# Interface edits in an antibody Fv against a secreted protein

## The starting complex

The starting design was an antibody Fv modelled against a secreted protein, of which the sequence shown may be a single domain.

Target sequence: MPRNLCLIRPCLGLTTRIECEIRPLAGENGLWTLLCAAGMAGAQPTAIKAQGPFYGPFVAEGVLEAIADCLAQQGYVVADDPPIWQLHLQAELRRINGERTRNLGDFQFHPEP

Starting design: VH: QVQLVQSGAEVKKPGSSVKVSCKASGGTFTSLSVSWVRQAPGQGLEWMGWIRSRFGRTNYAQKFQGRVIITADESSNTAYMELNSLKSEDTAVYYCAKRIFELEDIFDFDLTEDKYIWGQGTMVTVSS VL: DIVLTQTPLSLPVSLGDQASISCRSSQSLLLYEGISELHWYLQKPGQSPKLLIYKASDRASGVPDRFSGSGSGTDFTLKISRVEAEDLGVYFCSQSLLLWELTFGAGTKLELK

This is the structural model for those sequences.
């Protein structure tokens, strides 16, 4: 099964879109994150969130399933469309991984210009 | 309001199999995910396994590995638990349960309220 | 596998007594910092189990405030400040660290002397 999910809610000519992706965090520490983006279809996302860290991908999958069930109650349906915000989610993952690295270096007085 | 309705009681012979159904209703679902738990008379609760149909995953308690098969039919919103090679000690009430969450703000993706909804139970009696 | 050990297995009381039930986990049940996936259920004769306390200390809807839960990580306690007749039955601690997995302690029977 893919570790991503796309949901849409069409309403009166407007379509709200949510894309989610489960990814391991850097460092081979067994930690995982759930990345979610939300916005209008055909536009840039207006919200990007990361959840975690989780101990293993199964917890992240459970959280994604819970979110999807809640969204279904709000009229969202699973979409088969190709993802459109993968680069936005990838950039957020890089930011999180970079922050975790810099935070460790903060205790070591890392030199930034 | 989400409800889980299970199939009726069954009487089985040792060595046979049983398949208990659990139909979810009263909500809109993108997938069907449930846990199965049983309770023998006068005994505690035993978790048997779960299915998360969106990701095509099952997990079985070690005690039941090799004897239990948990499946889901998303078109009918029905999960099934099949227990093979029945013995008298498998006499129990079998429950399905579904964990329910809520989102307070869709765009914050924050889950709140964490509870289980339980089916009414299905008595399975194994006797020769 | 995570093992939950409840003590005592039988707790005879008089109505109005304070009752205390212990649950110990073989592994930490912390999902996130400060969140333990440990729950308490009451099962009355002829009924399915009913949730009393979730995430160690939060009372489920409709549960009287004479029930309180405490603990974190591996050691947890359920207290009943003044036992009433409706409180009689079997109490189970339960864990859901992997969100969908439910394992249980052996139960504590709260019964009249």
């Amino acid at each position: 099964m893919p570790r991503n999910l796309c949901l849409i809610r069409p309403c009166l000519g407007l379509t709200t879109r949510i894309e989610c992706e489960i990814r391991p965090l850097a460092g081979e520490n067994g930690l995982w994150t759930l990345l979610c983006a939300a916005g209008m279809a055909g536009a840039q996302p207006t919200a990007i969130k990361a959840q975690g860290p989780f101990y293993g991908p199964f917890v992240a999958e459970g959280v994604l399933e819970a979110i999807a069930d809640c969204l279904a109650q709000q009229g969202y349906v699973v979409a088969d469309d190709p993802p459109i915000w993968q680069l936005h989610l990838q950039a957020e993952l890089r930011r999180i991984n970079g922050e975790r690295t810099r935070n460790l270096g903060d205790f070591q007085f890392h030199p930034e210009p | 309001q989400v409800q889980l309705v299970q199939s009726g009681a069954e009487v089985k012979k040792p060595g046979s199999s049983v398949k208990v159904s659990c139909k979810a209703s009263g909500g809109t679902f993108t997938s069907l995910s449930v846990s199965w738990v049983r309770q023998a008379p006068g005994q505690g609760l035993e978790w048997m396994g779960w299915i998360r149909s969106r990701f095509g995953r099952t997990n079985y308690a070690q005690k039941f590995q090799g004897r239990v098969i948990i499946t889901a039919d998303e078109s009918s919103n029905t999960a099934y638990m099949e227990l093979n090679s029945l013995k008298s000690e498998d006499t129990a009430v079998y429950y399905c349960a579904k964990r329910i969450f809520e989102l307070e703000d869709i765009f914050d993706f924050d889950l709140t309220e964490d509870k289980y909804i339980w089916g009414q139970g299905t008595m399975v009696t194994v006797s020769s | 596998d995570i093992v939950l050990t409840q003590t005592p297995l039988s707790l005879p009381v008089s109505l109005g007594d304070q009752a205390s039930i212990s649950c110990r986990s073989s592994q930490s049940l912390l999902l996130y910092e400060g969140i333990s996936e440990l729950h308490w259920y009451l099962q009355k004769p002829g009924q399915s189990p009913k949730l009393l306390i979730y995430k160690a200390s939060d009372r489920a809807s409709g549960v009287p405030d004479r029930f309180s839960g405490s603990g974190s990580g591996t050691d947890f306690t359920l207290k009943i400040s003044r036992v009433e007749a409706e409180d009689l039955g079997v109490y189970f601690c339960s864990q859901s660290l992997l969100l969908w997995e439910l394992t249980f302690g052996a139960g504590t029977k709260l019964e009249l002397k």

Residues are numbered sequentially along each chain. Every structure and every statement about binding came from prediction, and none from measurement.

The Fv sat across the target helix that runs from Phe58 to Gln74. In CDR-H3, heavy-chain Phe101, Leu103, Ile106 and Leu111 covered a largely nonpolar side of that helix, while heavy-chain Phe107 and Phe109 reached the neighbouring strands. Heavy-chain Arg52, Arg57 and Asp108 formed salt bridges with target Glu65, Glu61 and Lys49, respectively. Light-chain Leu99 and Trp100 also met the helix, and light-chain Tyr32 rested on target Phe54.

## The heavy-chain loops and adjoining light-chain sites

The first mutant had histidine in place of heavy-chain Arg57 and tyrosine in place of heavy-chain Asp108. Versus the starting design, it was predicted to be an equally good binder. Both salt bridges disappeared: the histidine made no lasting contact, and the tyrosine only grazed target His110. Neither bridge therefore seemed essential. Here, as after every tie, the edits were dropped and the running best stood.

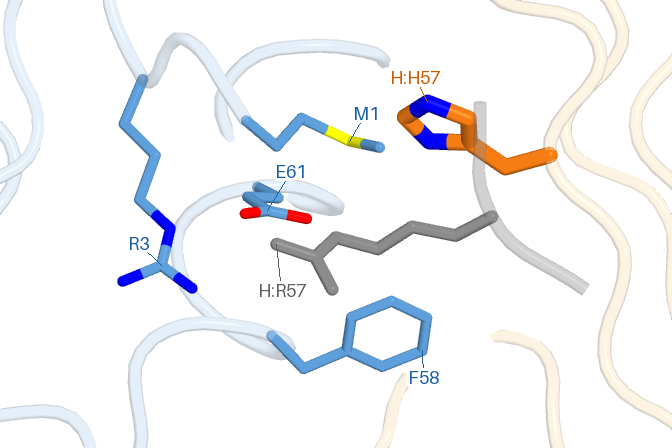
Histidine in place of heavy-chain Arg57 is shown near target Phe58 and Glu61, with the old side chain gray, the new one orange and target residues blue. Here and below, any dashes link polar atoms that lie close in one sampled model; the text goes by what most predictions agree on, which may be fewer bonds.

With tyrosine in place of heavy-chain Phe109 and phenylalanine in place of light-chain Leu98, predicted affinity was essentially unchanged. The tyrosine kept the backbone hydrogen bond to target Gln51 and the contact with Ile67, but left Ile18, Cys36 and Lys49. In CDR-L3, the larger phenylalanine settled against target Phe58 and Val59, possibly offsetting that loss.

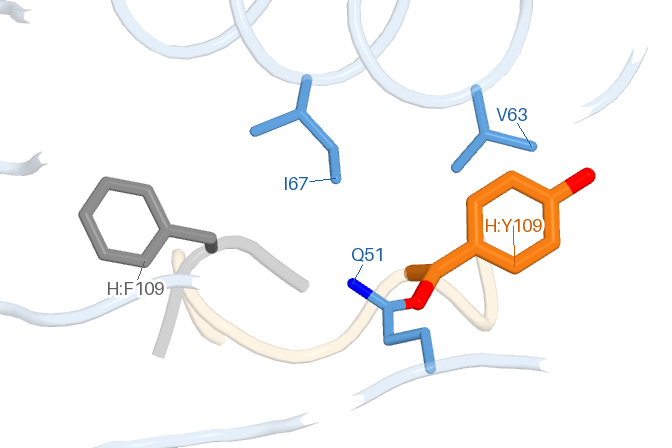
Tyrosine in place of heavy-chain Phe109 is shown with target Gln51, Val63 and Ile67, the old binder overlaid on the new pose.

Per the model, valine in place of heavy-chain Phe29 and alanine in place of heavy-chain Thr30 probably left recognition intact. Neither residue at position 29 engaged the target steadily, and the smaller alanine merely brushed target Ala72, where threonine had packed. That CDR-H1 contact apparently mattered little.

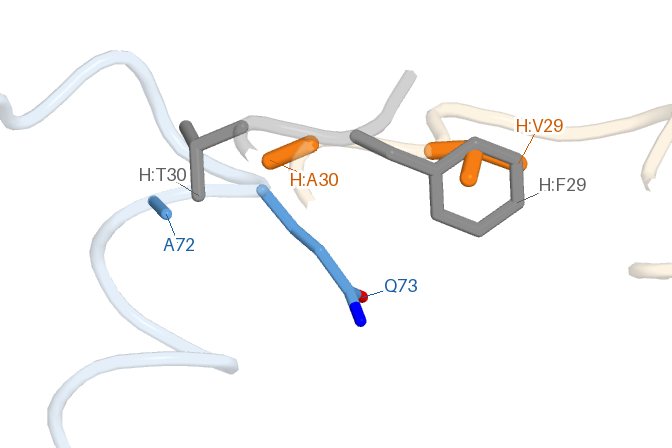
Valine and alanine in place of heavy-chain Phe29 and Thr30 are shown with target Ala72 and Gln73, the old binder overlaid.

A mutant with aspartate in place of heavy-chain Gly27 and methionine in place of heavy-chain Phe55 was expected to associate about as readily as the running best. Position 27 stayed out of contact. In CDR-H2, the flexible methionine lay against target Glu65, whereas the ring had met target Met1.

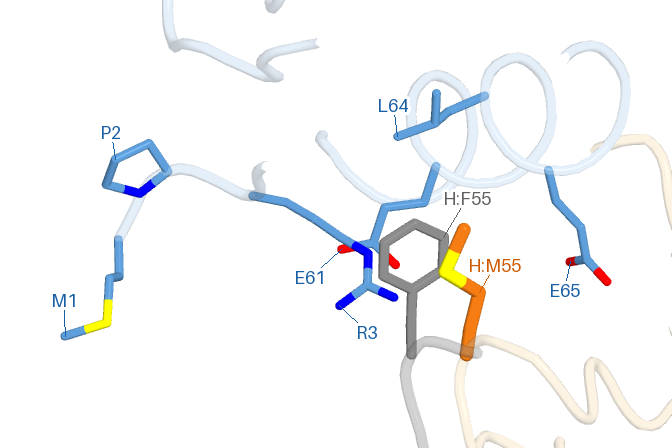
Methionine in place of heavy-chain Phe55 is shown with target Met1, Glu61 and Glu65.

Carrying methionine in place of heavy-chain Glu102 and glutamate in place of heavy-chain Asp110, the binder was predicted to attach more firmly. The contacts did not explain why. Position 102 skimmed target Cys70 before and after, position 110 had no steady partner, and heavy-chain Phe107 lost target Ala47. Both CDR-H3 edits entered the running best.

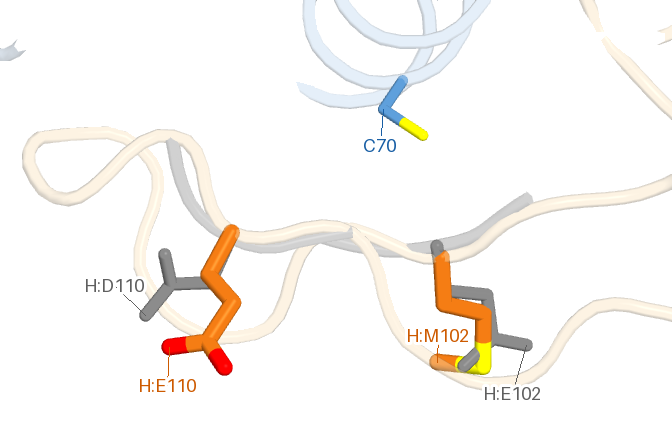
Methionine and glutamate in place of heavy-chain Glu102 and Asp110 are shown with target Cys70.

## Along the target helix

Versus the new running best, a mutant with leucine in place of heavy-chain Arg57 and tyrosine in place of light-chain Ser28 was modelled as a comparable binder. The arginine had paired with target Glu61 and leaned on Phe58, but also lay near the like-charged target Arg3. Leucine gave up all three, perhaps shedding attraction and repulsion together. Light-chain position 28 made no steady contact.

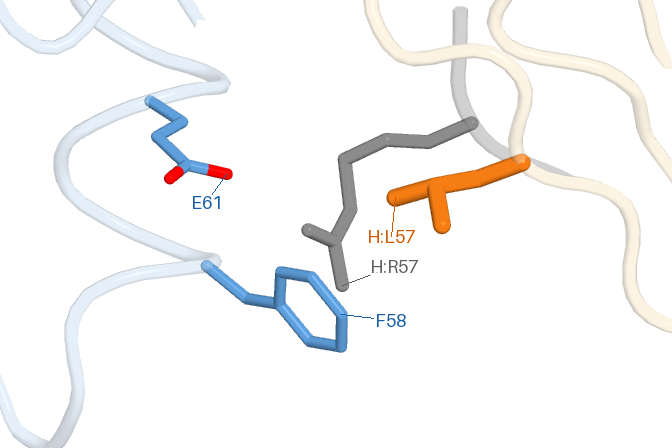
Leucine in place of heavy-chain Arg57 is shown with target Phe58 and Glu61.

Computed affinity with asparagine in place of heavy-chain Ser31, again alongside tyrosine in place of light-chain Ser28, was about the same. A hydrogen bond from position 31 moved from target Glu65 to Asp69, plausibly an even trade between carboxylates. The tyrosine remained unengaged, while heavy-chain Phe55 gained target Leu5 and light-chain Leu31 gained target Val59.

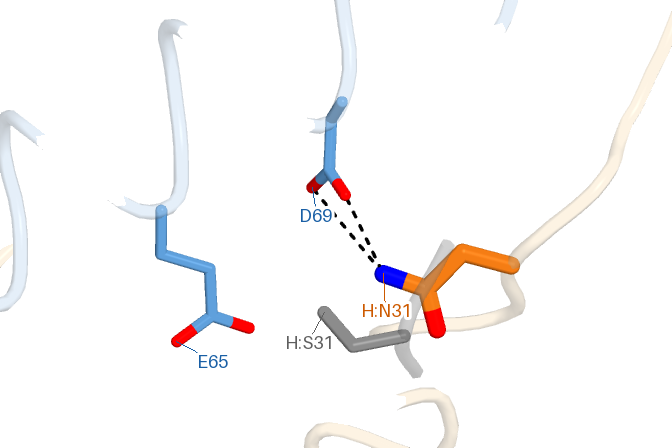
Asparagine in place of heavy-chain Ser31 is shown with target Glu65 and Asp69.

In the model, tyrosine in place of heavy-chain Thr28 and valine in place of light-chain Ser28 probably preserved recognition. The tyrosine exchanged a backbone hydrogen bond to target Gln73 for packing against target Ala72 and Gln73. The valine found no partner, and light-chain Trp100 lost target Glu65.

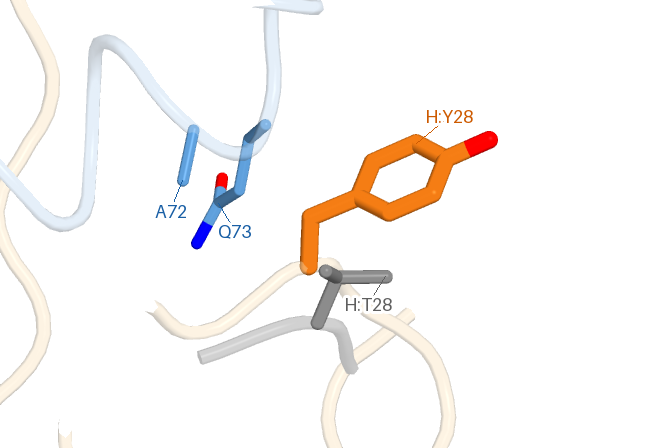
Tyrosine in place of heavy-chain Thr28 is shown with target Ala72 and Gln73.

A mutant with phenylalanine in place of heavy-chain Arg57 and leucine in place of heavy-chain Ile106 was predicted to associate less readily, and was discarded. The phenylalanine kept target Phe58 without the salt bridge, and the leucine kept target Leu71 but traded Tyr76 for Gln74. Despite new contacts elsewhere, heavy-chain Phe109 and Leu111 lost target Ile67 and Ala66, respectively, and light-chain Tyr32 left target Phe54. Because other replacements of Arg57 had been tolerated, altered branching at 106 may have unsettled CDR-H3, although the new ring at 57 could not be ruled out.

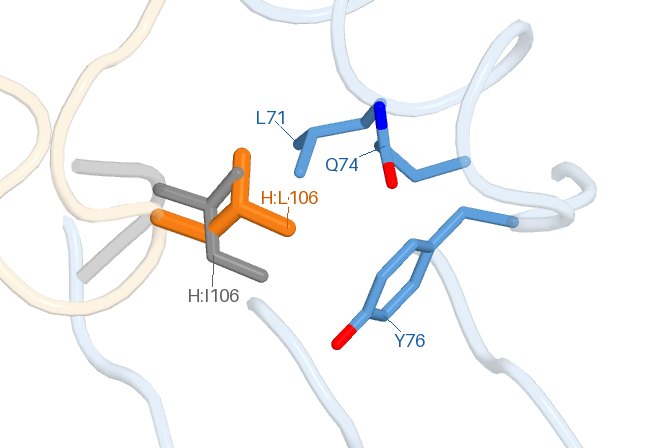
Leucine in place of heavy-chain Ile106 is shown with target Leu71, Gln74 and Tyr76.

With aspartate in place of heavy-chain Ser33 and tyrosine in place of heavy-chain Phe55, the binder was expected to attach with similar firmness. The aspartate lost serine's hydrogen bond to target Glu65 and brought a negative charge near target Asp69. The tyrosine shifted from target Glu61 to Met1, Glu65 and Asp69, hydrogen bonding to the last. These effects may have cancelled.

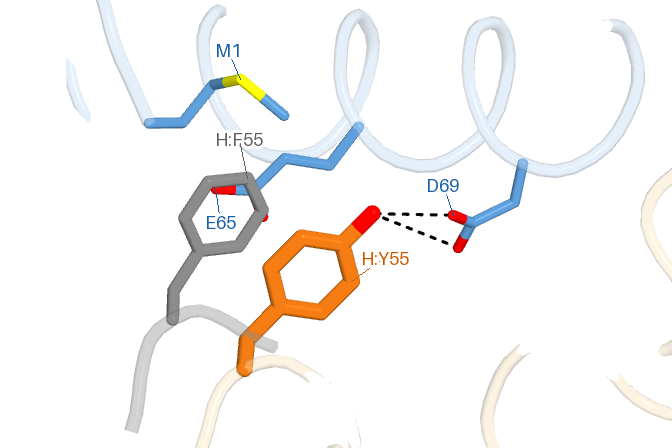
Tyrosine in place of heavy-chain Phe55 is shown with target Met1, Glu65 and Asp69, the old binder overlaid.

Versus the running best, proline in place of heavy-chain Thr28 and phenylalanine in place of light-chain Leu98 gave an equally good predicted binder. Proline, which has no backbone NH, lost the hydrogen bond to target Gln73. The phenylalanine packed against target Val59, which leucine had only grazed.

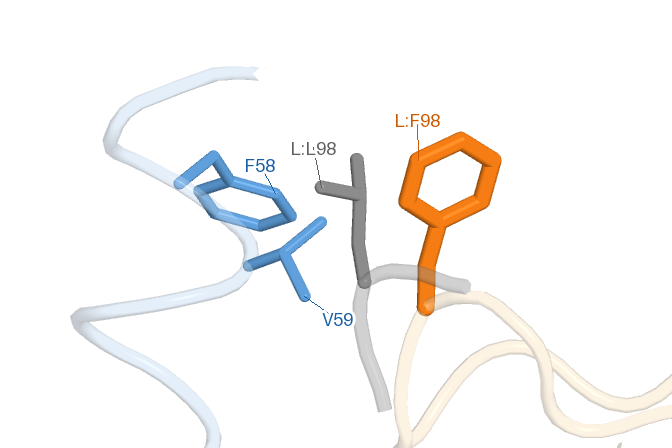
Phenylalanine in place of light-chain Leu98 is shown with target Phe58 and Val59.

With asparagine in place of heavy-chain Arg52 and leucine in place of heavy-chain Arg54, predicted affinity turned out higher. In the running best, Arg52 had hydrogen bonded to the backbone of target Phe58, and Arg54 had lain against target Glu65. The asparagine instead bonded to target Glu65 and Asp69, and the leucine covered target Ala68 and Ala72. Heavy-chain Thr30, Trp50 and Phe55 also gained contacts. A short amide beside two carboxylates and a nonpolar side chain over two alanines plausibly matched the helix better, though neither edit was tested alone. Both were carried forward.

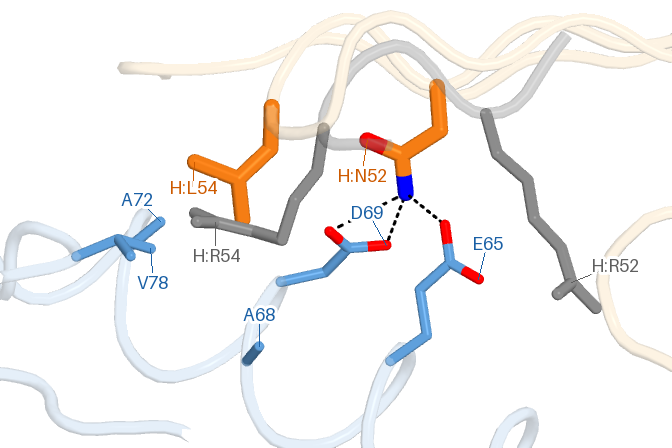
Asparagine and leucine in place of heavy-chain Arg52 and Arg54 are shown with target Glu65, Ala68, Asp69 and Ala72, the old binder overlaid.

## The light-chain face and the target's termini

Per the model, serine in place of light-chain Tyr32 and aspartate in place of light-chain Gly34 probably enhanced recognition. The contacts offered no clear reason. The tyrosine had packed against target Phe54 and Phe109, whereas serine only brushed target Pro53 and Tyr55. Position 34 stayed unengaged, and heavy-chain Leu111 lost target Ala66. Both CDR-L1 edits joined the running best.

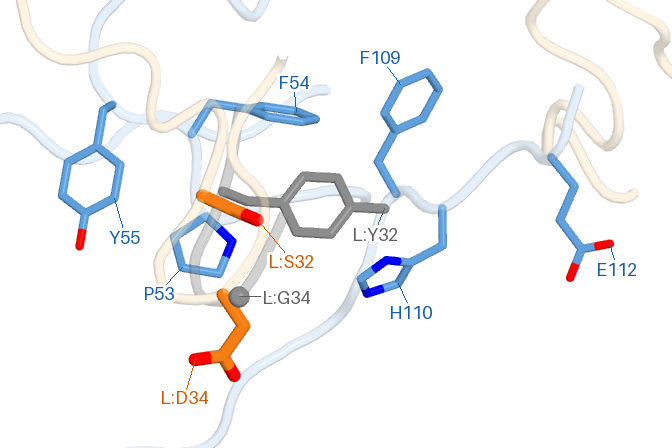
Serine and aspartate in place of light-chain Tyr32 and Gly34 are shown with target Pro53, Phe54, Tyr55 and Phe109.

A mutant with asparagine in place of light-chain Ser36 and isoleucine in place of light-chain Leu99 was computed to associate about as readily as the running best. Position 36 had no steady partner in either form. The isoleucine retained leucine's contacts with target Gly62 and Glu65 and added Ala66, suggesting that either isomer fitted.

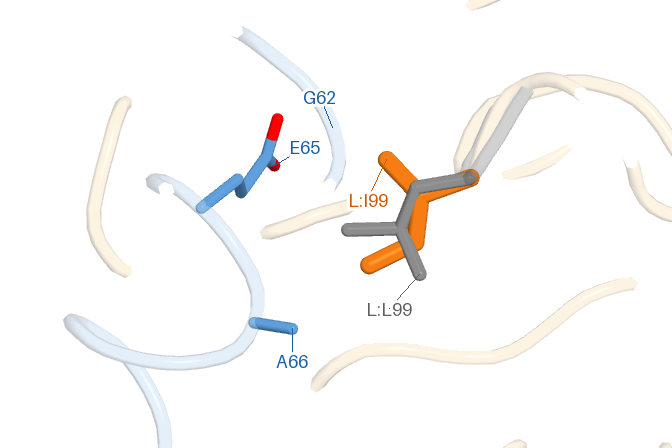
Isoleucine in place of light-chain Leu99 is shown with target Gly62, Glu65 and Ala66.

Carrying arginine in place of heavy-chain Phe55 and tryptophan in place of heavy-chain Asp114, the binder was predicted to attach far less firmly, and neither edit was kept. The phenylalanine had nestled among target Met1, Pro2, Leu5, Glu65, Ala68 and Val78. Arginine formed a salt bridge with Glu65 but lost Met1, Ala68 and Val78. The tryptophan lost aspartate's packing against target Pro111 and its main-chain hydrogen bond with target Glu112. Heavy-chain Asn52 and Leu103 also lost hydrogen bonds. A charge in a mostly nonpolar pocket, a loosened target tail, or both could have been responsible.

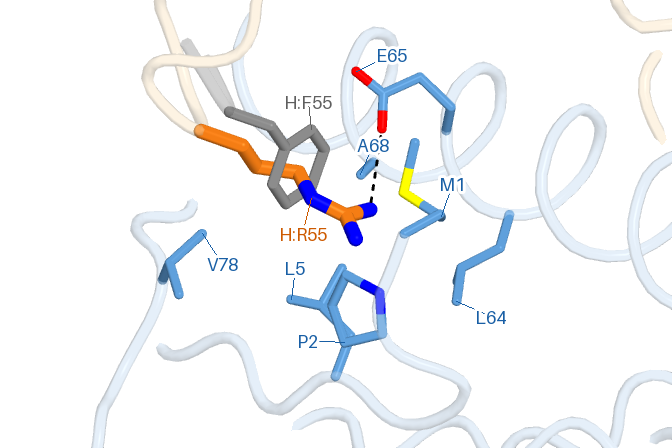
Arginine in place of heavy-chain Phe55 is shown with target Met1, Pro2, Leu5, Glu65, Ala68 and Val78.

## The interface as a whole

The best design carried heavy-chain Asn52, Leu54, Met102 and Glu110 with light-chain Ser32 and Asp34. It was predicted to bind far better than the start, and its interface was modelled with confidence.

Final design: VH: QVQLVQSGAEVKKPGSSVKVSCKASGGTFTSLSVSWVRQAPGQGLEWMGWINSLFGRTNYAQKFQGRVIITADESSNTAYMELNSLKSEDTAVYYCAKRIFMLEDIFDFELTEDKYIWGQGTMVTVSS VL: DIVLTQTPLSLPVSLGDQASISCRSSQSLLLSEDISELHWYLQKPGQSPKLLIYKASDRASGVPDRFSGSGSGTDFTLKISRVEAEDLGVYFCSQSLLLWELTFGAGTKLELK

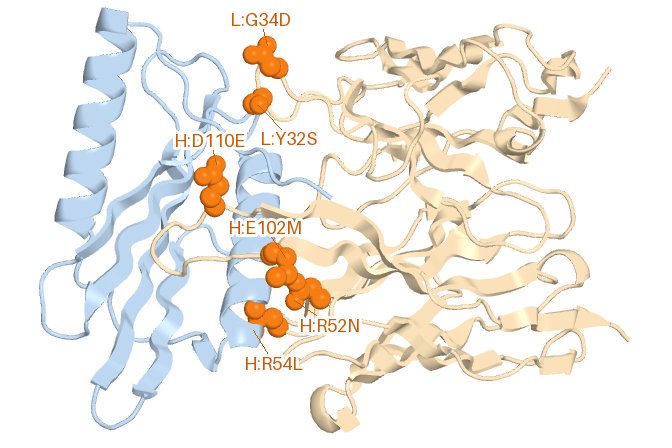
The final complex is shown with the target pale blue, the binder pale orange and side chains that differ from the start as orange spheres.

The predictions favored a hydrophobic CDR-H3, with heavy-chain Phe101, Leu103, Ile106 and Leu111 on the target helix and aromatic rings at heavy-chain 107 and 109 on the strands. The backbone of heavy-chain 112 to 114 held target Glu112, while nonpolar side chains at light-chain 31 and 97 to 100 covered the start of the helix. In CDR-H2, the favored combination was a short hydrogen-bonding residue at heavy-chain 52, an aliphatic one at 54 and a large uncharged one at 55. The pairs at heavy-chain 102 and 110 and light-chain 32 and 34 were also favored, for unclear reasons.

The peripheral salt bridges of the starting design from heavy-chain 57 and 108 appeared dispensable, and mutants with CDR-H1 edits brought no predicted gain. The predictions argued against heavy-chain Phe57 combined with Leu106 and, most strongly, against heavy-chain Arg55 combined with Trp114.